# Editing a nanobody against a single-stranded DNA-binding protein

The target was the single-stranded DNA-binding protein of Thermoflexus sp.

Target sequence: MTDDGGVRFPSNLDVKAGRIVGDDARAFRTRSGGIRIAFRIAVPRAGGQPPKRDRSGKPLPYDFFTVVAYGERWLSLLPRLKRGSKVLVMGWTQSRDLDDGRVVVETVAERIAVLDTGSLDHPPPPAEMARIEEE

Starting nanobody, numbered sequentially along the chain: QVQLQESGGGLVQAGGSLRLSCAASGRTDGIEVVGWFRQAPGKEREFVAAIYFALRDTNYADSVKGRFTISRDNAKNTVYLQMNSLKPEDTAVYYCAALKDVSSTDDWDYWGQGTQVTVSS

Backbone model:
Amino acid sequence: MTDDGGVRFPSNLDVKAGRIVGDDARAFRTRSGGIRIAFRIAVPRAGGQPPKRDRSGKPLPYDFFTVVAYGERWLSLLPRLKRGSKVLVMGWTQSRDLDDGRVVVETVAERIAVLDTGSLDHPPPPAEMARIEEE
Amino acid sequence: QVQLQESGGGLVQAGGSLRLSCAASGRTDGIEVVGWFRQAPGKEREFVAAIYFALRDTNYADSVKGRFTISRDNAKNTVYLQMNSLKPEDTAVYYCAALKDVSSTDDWDYWGQGTQVTVSS
Repeated sequence: MTDDGGVRFPSNLDVKAGRIVGDDARAFRTRSGGIRIAFRIAVPRAGGQPPKRDRSGKPLPYDFFTVVAYGERWLSLLPRLKRGSKVLVMGWTQSRDLDDGRVVVETVAERIAVLDTGSLDHPPPPAEMARIEEE
Repeated sequence: QVQLQESGGGLVQAGGSLRLSCAASGRTDGIEVVGWFRQAPGKEREFVAAIYFALRDTNYADSVKGRFTISRDNAKNTVYLQMNSLKPEDTAVYYCAALKDVSSTDDWDYWGQGTQVTVSS
């Protein structure tokens, strides 16, 4: 945060609300032994912005973002981060250079609130260990 | 792979109704979008309606808004197109299509064989 006469602003604040699409959130063990979770969200575009179109010309009034979160504390939330869940993510935007010269941009979550799980007609599953994939 | 089978087409008088079904079988896990398209003779295939599973959203072509309704029965792995107040210009072969990655800009992954809808005046 910077101080400019009594008002402090974060230098990198990213706040998005959207639904998880593609796959359920997945957990990975990093090479350093830590935990990373990852998922994509579809965020509705505000009115007045150009609609995105698919190849058939159909409007898709959504933008799609990758969200990542680091640390074992996220594993308890993973069962609620299912495809169709609505989430509010607060964190910061990270830019990473890949070895091949590409740049990836991701939202790094510091807070995730699950607003709607979308699966309320099934009993809760028994407690199970999260499936953790190797990177 | 995914197989899509349309049913429910036929001949109906103007002002009438039909309900099309799109039944999916095979490896249907991960389908996120089912859409309906139609093609009249000598015309390009055009979008009619889509239902987005994870987004819990629908979209309709302007020409069918208020008359057509798309819906899903998860238990039967089937998507329906209820077509009301049919007009002769709705006459076409109707196709369902499915897409696994809603963020993809590629063409739809799977297509059905089509079902004929004919609206007589």

All structures and binding effects here were computed rather than measured, and may be mistaken.

## Round 1: Gly30, Ile31 and Tyr52

Leucines in place of Gly30 and Ile31 in CDR1, with phenylalanine in place of Tyr52 in CDR2, scored below the starting sequence, which remained the parent. The two CDR1 residues had only grazed target Arg83, while Tyr52 had rested against target Leu60. The variant could not be placed reliably, and the cost of the leucines could not be separated from that of losing the tyrosine hydroxyl.

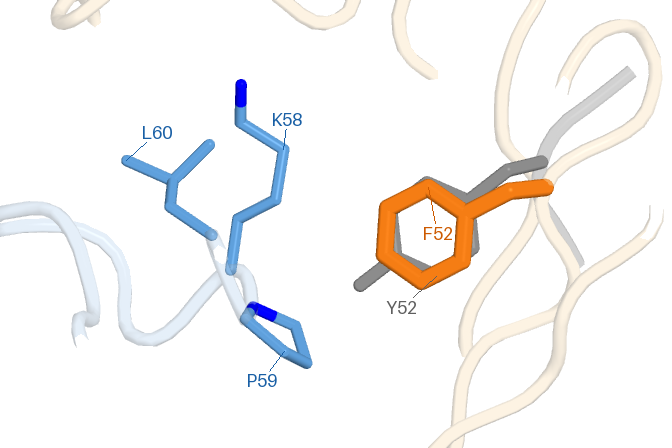
Phenylalanine (orange) in place of Tyr52 (gray), with target Lys58, Pro59 and Leu60 in blue. Here and below, any dashes link polar atoms that lie close in one sampled model; only those that persist from model to model count as bonds in the text.

## Round 2: Arg56 and Ser103

Glycines in place of Arg56 in CDR2 and Ser103 in CDR3 were predicted to be deleterious and were dropped. Arg56, although close to the like-charged target Arg19, had formed a salt bridge with target Asp116 and a hydrogen bond to the backbone of target Gly118. Ser103 had touched target Phe64. No dependable pose emerged, perhaps because glycine removed these side chains and loosened both loops.

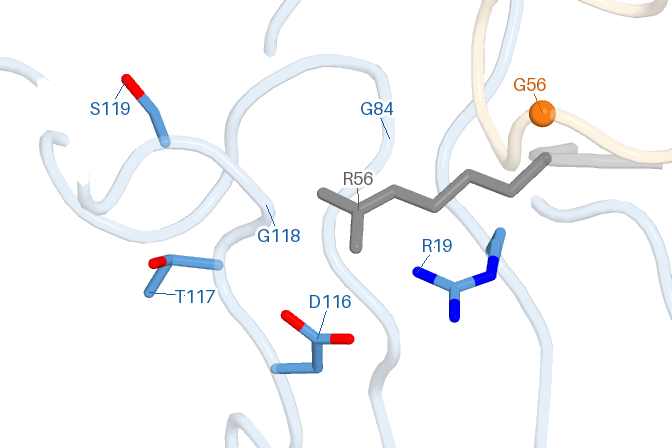
Glycine in place of Arg56, overlaid on the parent pose beside target Arg19, Asp116 and Gly118.

## Round 3: Val102

Methionine in place of Val102 in CDR3 gave a poorer predicted binder and was not kept. Valine had sat against a hydrophobic patch formed by target Val21 and Phe64. The variant's placement was uncertain, but the result suggested that a long, flexible side chain suited this patch less well than a compact, branched one.

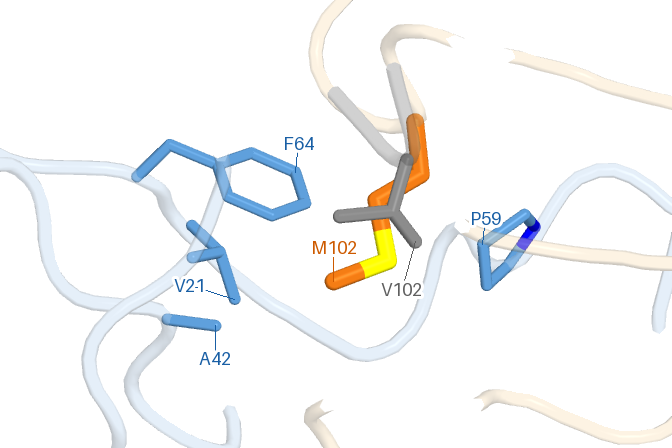
Methionine in place of Val102, near target Val21 and Phe64.

## Round 4: Ala54 and Asp106

Threonine in place of Ala54 in CDR2, with tryptophan in place of Asp106 in CDR3, was disfavored by the calculation and discarded. Ala54 had touched target Arg83, whereas Asp106 had lacked a consistent partner. With no trustworthy model of the variant complex, the contacts did not explain the loss.

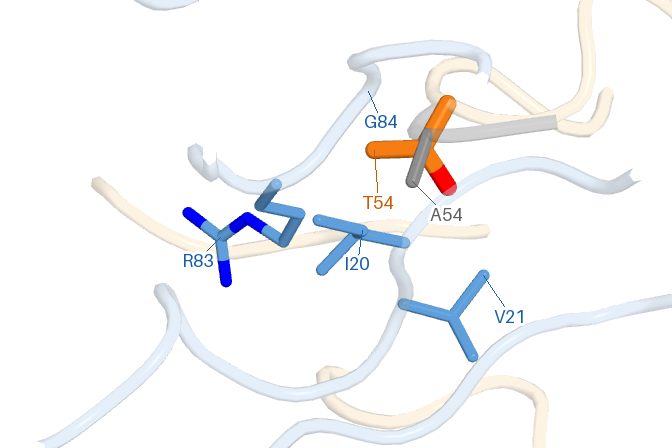
Threonine in place of Ala54, near target Arg83 and Gly84.

## Round 5: Glu32

Asparagine in place of Glu32 in CDR1 scored below the parent sequence, so glutamate stayed. It had lain against target Val21, Gly22 and Arg83, hydrogen-bonding to the Gly22 backbone. The variant had no well-defined pose; its shorter, neutral side chain may have lacked the reach or charge suited to this site.

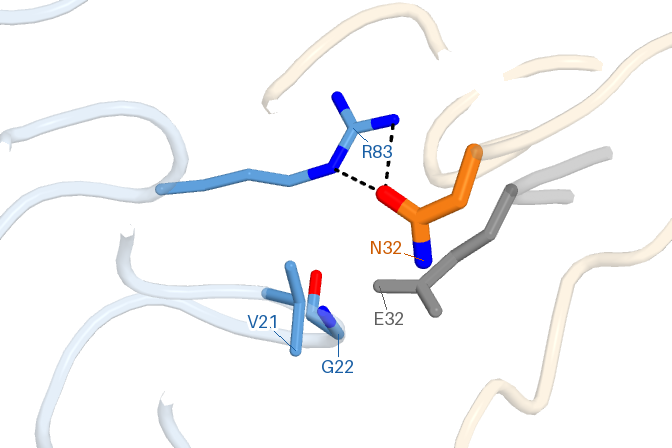
Asparagine in place of Glu32, with target Val21, Gly22 and Arg83.

## Round 6: Tyr52 and Arg56

Histidine in place of Tyr52 and isoleucine in place of Arg56 were together predicted to be deleterious, and neither was retained. Histidine offered a smaller, more polar ring where tyrosine had met target Leu60. Isoleucine could not reproduce arginine's polar bonds to target Asp116 and Gly118. Either CDR2 edit might have accounted for the loss, as the new binding geometry was unresolved.

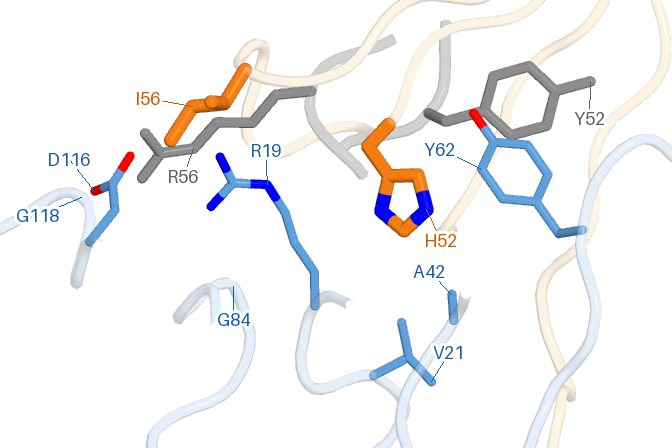
Isoleucine in place of Arg56 and histidine in place of Tyr52, with target Arg19, Tyr62, Asp116 and Gly118.

## Round 7: Leu55

Alanine in place of Leu55 in CDR2 made a poorer predicted binder and was set aside. Leucine had nestled against target Val21 and Tyr62. A lone methyl group was probably too small to cover those nonpolar surfaces, although no reliable pose was available to confirm this.

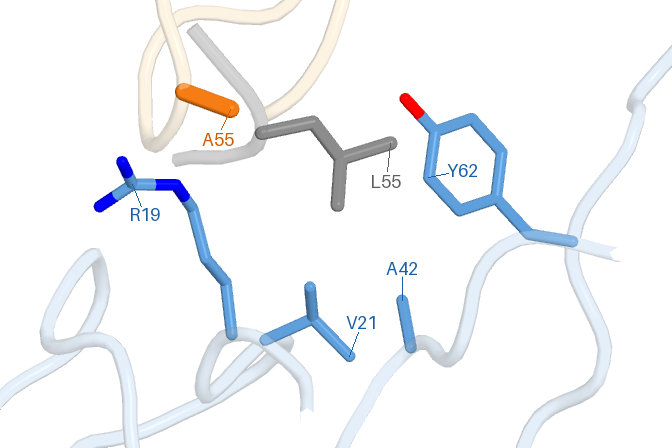
Alanine in place of Leu55, overlaid on the parent pose beside target Val21 and Tyr62.

## Round 8: Glu32

Serine in place of Glu32 was disfavored by the calculation, leaving the parent sequence unchanged. The variant's contacts could not be assigned. Serine, like asparagine, can form hydrogen bonds, so the two results suggested that polarity alone was insufficient beside target Gly22 and Arg83. They did not distinguish glutamate's length from its charge.

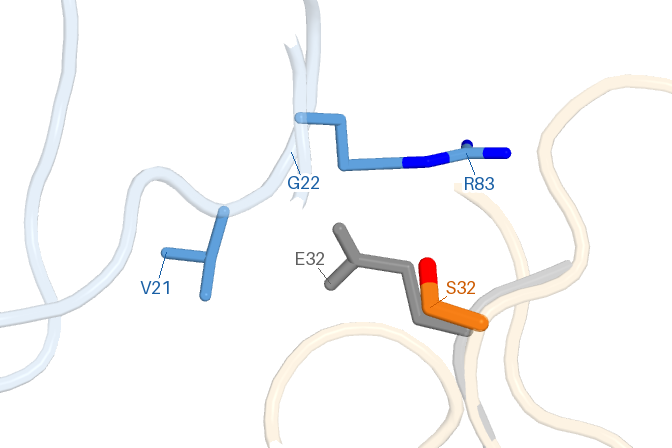
Serine in place of Glu32, overlaid on the parent pose beside target Val21, Gly22 and Arg83.

## Round 9: Ala54

Tyrosine in place of Ala54 was predicted to be beneficial, and the variant became the parent sequence. Where alanine had simply touched target Arg83, tyrosine hydrogen-bonded to it and lay against both Arg83 and Gly84. That arginine also gained a salt bridge with binder Glu32 and a hydrogen bond with the backbone of binder Asp29. The broad ring appeared to fill out this part of the interface and may have helped position the arginine toward CDR1.

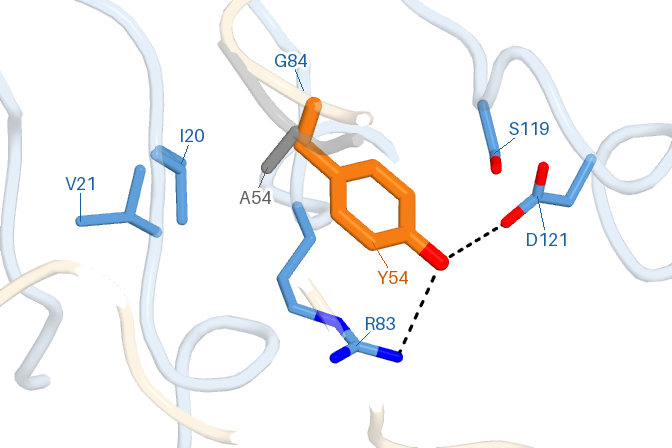
Tyrosine in place of Ala54, with target Arg83 and Gly84.

## Round 10: Tyr54 and Asp106

Histidine in place of Tyr54, with tryptophan in place of Asp106, scored far below the parent sequence and was rejected. Tyr54 had covered target Arg83 and Gly84, while Asp106 had only brushed target Lys58. No credible pose was found. The smaller ring was a plausible cause, but the same tryptophan had featured in round 4 and could also have contributed.

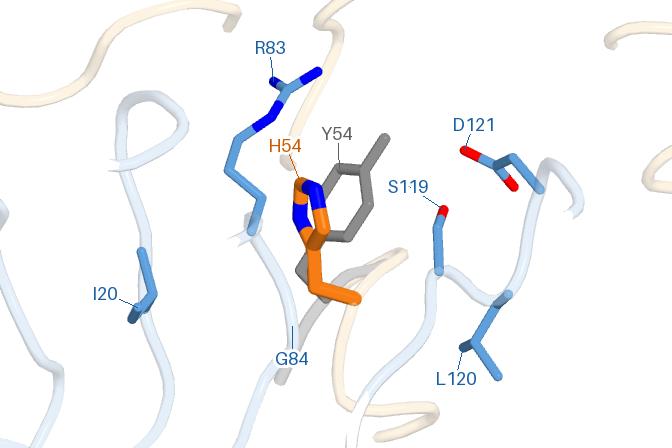
Histidine in place of Tyr54, overlaid on the parent pose beside target Arg83 and Gly84.

## Round 11: Asp29, Leu99 and Val102

Asparagine in place of Asp29 in CDR1, with glutamate in place of Leu99 and isoleucine in place of Val102 in CDR3, was favored by the calculation. All three were carried forward.

Leu99 had leaned on target Lys58, whereas Glu99 formed a salt bridge with it. Ile102 kept the contacts with target Val21 and Phe64 and, unlike methionine, preserved valine's branching near the backbone. Asn29 gave up the backbone hydrogen bond to target Arg83. Elsewhere, binder Glu32, Phe47 and Leu55 gained packing against target Arg83, Lys58 and Arg19, respectively. Charge pairing and a fuller hydrophobic fit were both plausible benefits, but no edit was tested alone.

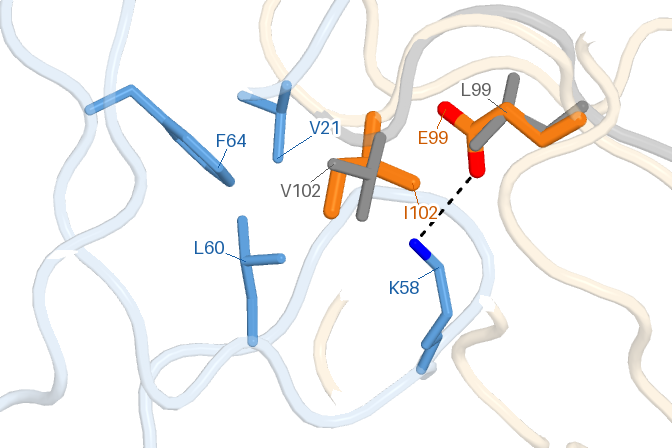
Isoleucine in place of Val102 and glutamate in place of Leu99, with target Val21, Lys58 and Phe64.

## Round 12: Tyr54, Asp57 and Glu99

Glutamine in place of Tyr54, tyrosine in place of Asp57 and threonine in place of Glu99 produced a much poorer predicted binder, which was discarded. Gln54 still met target Arg83 and Gly84. Also in CDR2, Tyr57 exchanged aspartate's hydrogen bond to target Tyr62 for one to the backbone of target Pro59, and lay along target Leu60, Pro61 and Tyr62. Thr99 lost the salt bridge to target Lys58.

The nanobody shifted, separating its Glu32 from target Val21 and its Phe37 from target Ser56. The new local contacts apparently did not offset the wider losses.

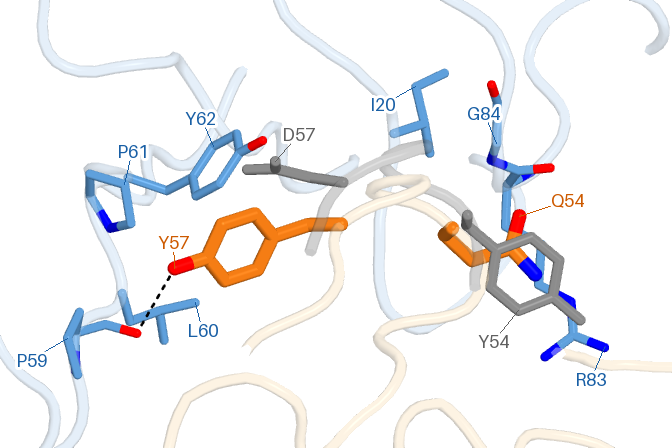
Glutamine in place of Tyr54 and tyrosine in place of Asp57, with target Pro59, Tyr62 and Arg83.

## Round 13: Tyr52, Tyr54 and Ser103

Tryptophan in place of Tyr52, glutamine in place of Tyr54 and leucine in place of Ser103 were strongly disfavored as a set and were not kept. In the parent, Tyr52 had touched target Lys58 and hydrogen-bonded to the backbone of target Pro59, while Ser103 had bonded to target Arg40. The variant could not be positioned with confidence. Bulkier residues may have disrupted these polar contacts, and glutamine removed the ring beside target Arg83.

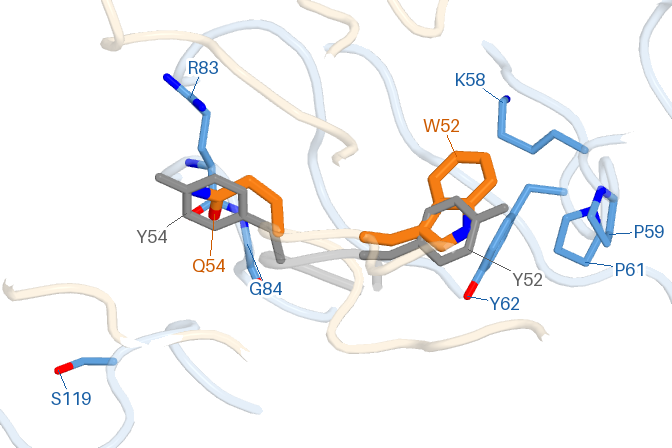
Glutamine in place of Tyr54 and tryptophan in place of Tyr52, with target Lys58, Pro59 and Arg83.

## Round 14: Asp101, Asp106 and Asp107

Tryptophan in place of Asp101, leucine in place of Asp106 and glycine in place of Asp107 were together predicted to be highly deleterious, so the CDR3 aspartates stayed. Asp101 had touched target Gly22, and the other two had formed salt bridges with target Arg55. The variant's pose was indeterminate, but stripping negative charge from a loop facing a basic surface was a likely cost.

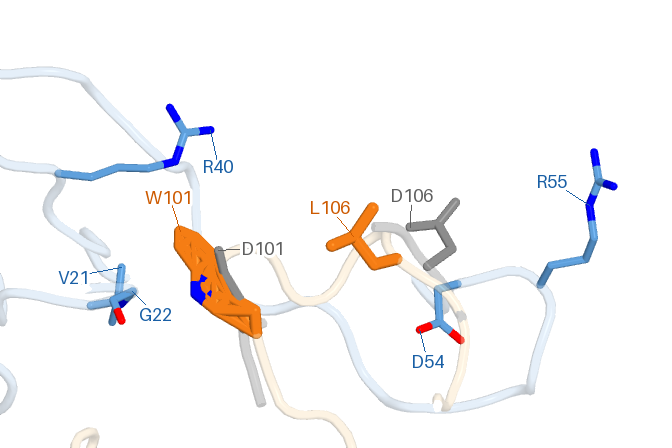
Leucine in place of Asp106 and tryptophan in place of Asp101, with target Gly22, Asp54 and Arg55.

## Round 15: Asn29, Tyr54 and Glu99

Serine in place of Asn29, alanine in place of Tyr54 and aspartate in place of Glu99 scored below the parent sequence and were dropped. Binder position 29 had no lasting contact before or after. In a shifted pose, Ala54 met target Val21 instead of Arg83 and Gly84, and Asp99 made no salt bridge to target Lys58. Aspartate may have been too short despite its matching charge, though the missing tyrosine could equally have explained the result.

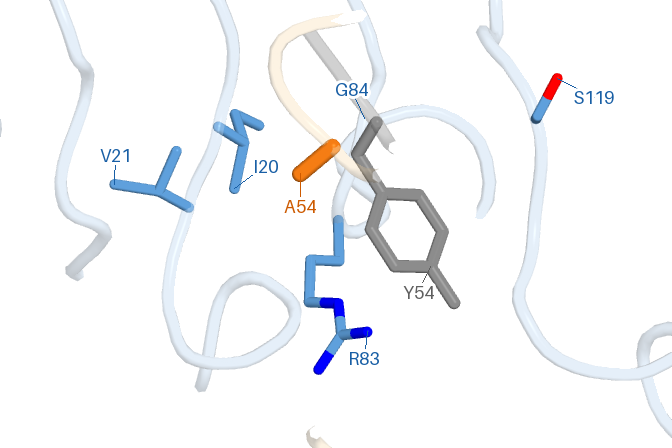
Alanine in place of Tyr54, with target Val21, Arg83 and Gly84.

## Round 16: Tyr54 and Trp108

Alanine in place of Tyr54, with tyrosine in place of Trp108 in CDR3, gave a poorer predicted binder and was not adopted. Ala54 only skimmed the surface around target Arg83. Trp108 had hydrogen-bonded to target Ser56 and lain against target Lys58, but Tyr108 held neither contact. The pose moved, bringing framework Phe37 against target Gly57 and Lys58, which seemingly did not compensate for shrinking two large aromatic side chains.

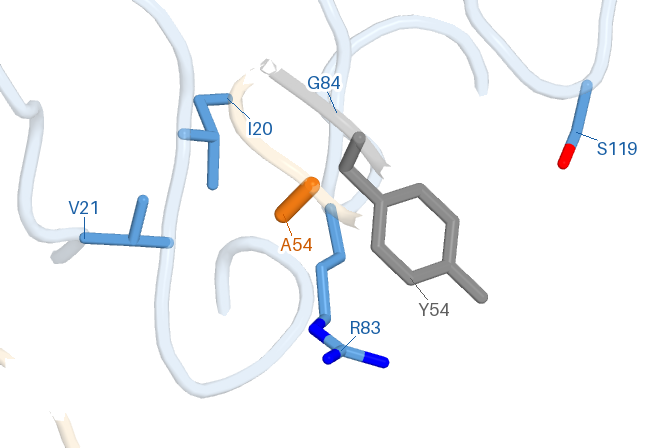
Alanine in place of Tyr54, with target Ile20, Arg83 and Gly84.

## Round 17: Phe53 and Asn59

Leucine in place of Phe53 and valine in place of Asn59, both in CDR2, scored above the parent sequence and were kept. Binder position 53 made no consistent contact in either form. Asn59 had touched only target Pro59, whereas Val59 also reached target Lys58 and Pro61, and binder Tyr52 gained contact with target Pro61 and Tyr62. A small hydrophobic side chain plausibly suited the proline rings, although an indirect contribution from Leu53 could not be excluded.

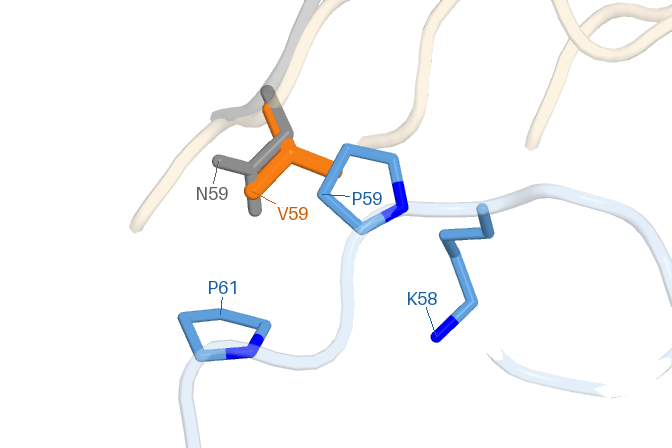
Valine in place of Asn59, with target Lys58, Pro59 and Pro61.

## The resulting design

Round 17 gave the best design, a far better predicted binder than the starting nanobody, with a moderately confident modelled interface. Its new residues were Asn29, Leu53, Tyr54, Val59, Glu99 and Ile102.

Final sequence: QVQLQESGGGLVQAGGSLRLSCAASGRTNGIEVVGWFRQAPGKEREFVAAIYLYLRDTVYADSVKGRFTISRDNAKNTVYLQMNSLKPEDTAVYYCAAEKDISSTDDWDYWGQGTQVTVSS

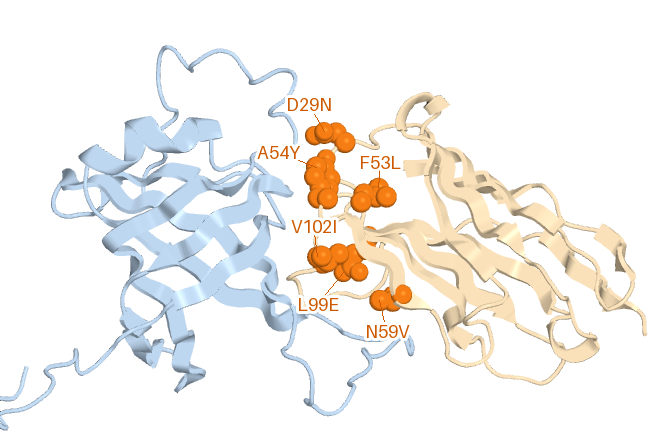
The final complex, with the target in pale blue, the binder in pale orange and side chains that differ from the start as orange spheres.

## What the predictions favored

Around target Arg83, the predictions favored tyrosine at binder position 54, the only improvement isolated by a single edit, and a long, acidic glutamate at 32. Against target Val21, Tyr62 and Phe64, they favored branched hydrophobic residues: leucine at 55 and valine or isoleucine at 102.

The target stretch from Arg55 to Tyr62 was best matched by mixed chemistry on the binder: aromatic Tyr52 and Trp108, framework Phe37 and Phe47, compact Val59, and acidic Asp57 and Asp107. Binder Arg56 and Ser103 added hydrogen bonds to target Gly118 and Arg40. Support for these positions came only from contacts and combined edits. Glu99 belonged to a favored set, but its salt bridge was not among the final model's contacts.

The calculations argued against shortening binder residues 32, 54 or 55, placing methionine at 102, or removing the CDR3 aspartates together. Every variant that replaced Tyr52, Arg56, Ser103 or Trp108 was also disfavored, though always alongside other edits, as was every variant that gained local contacts while shifting the overall pose.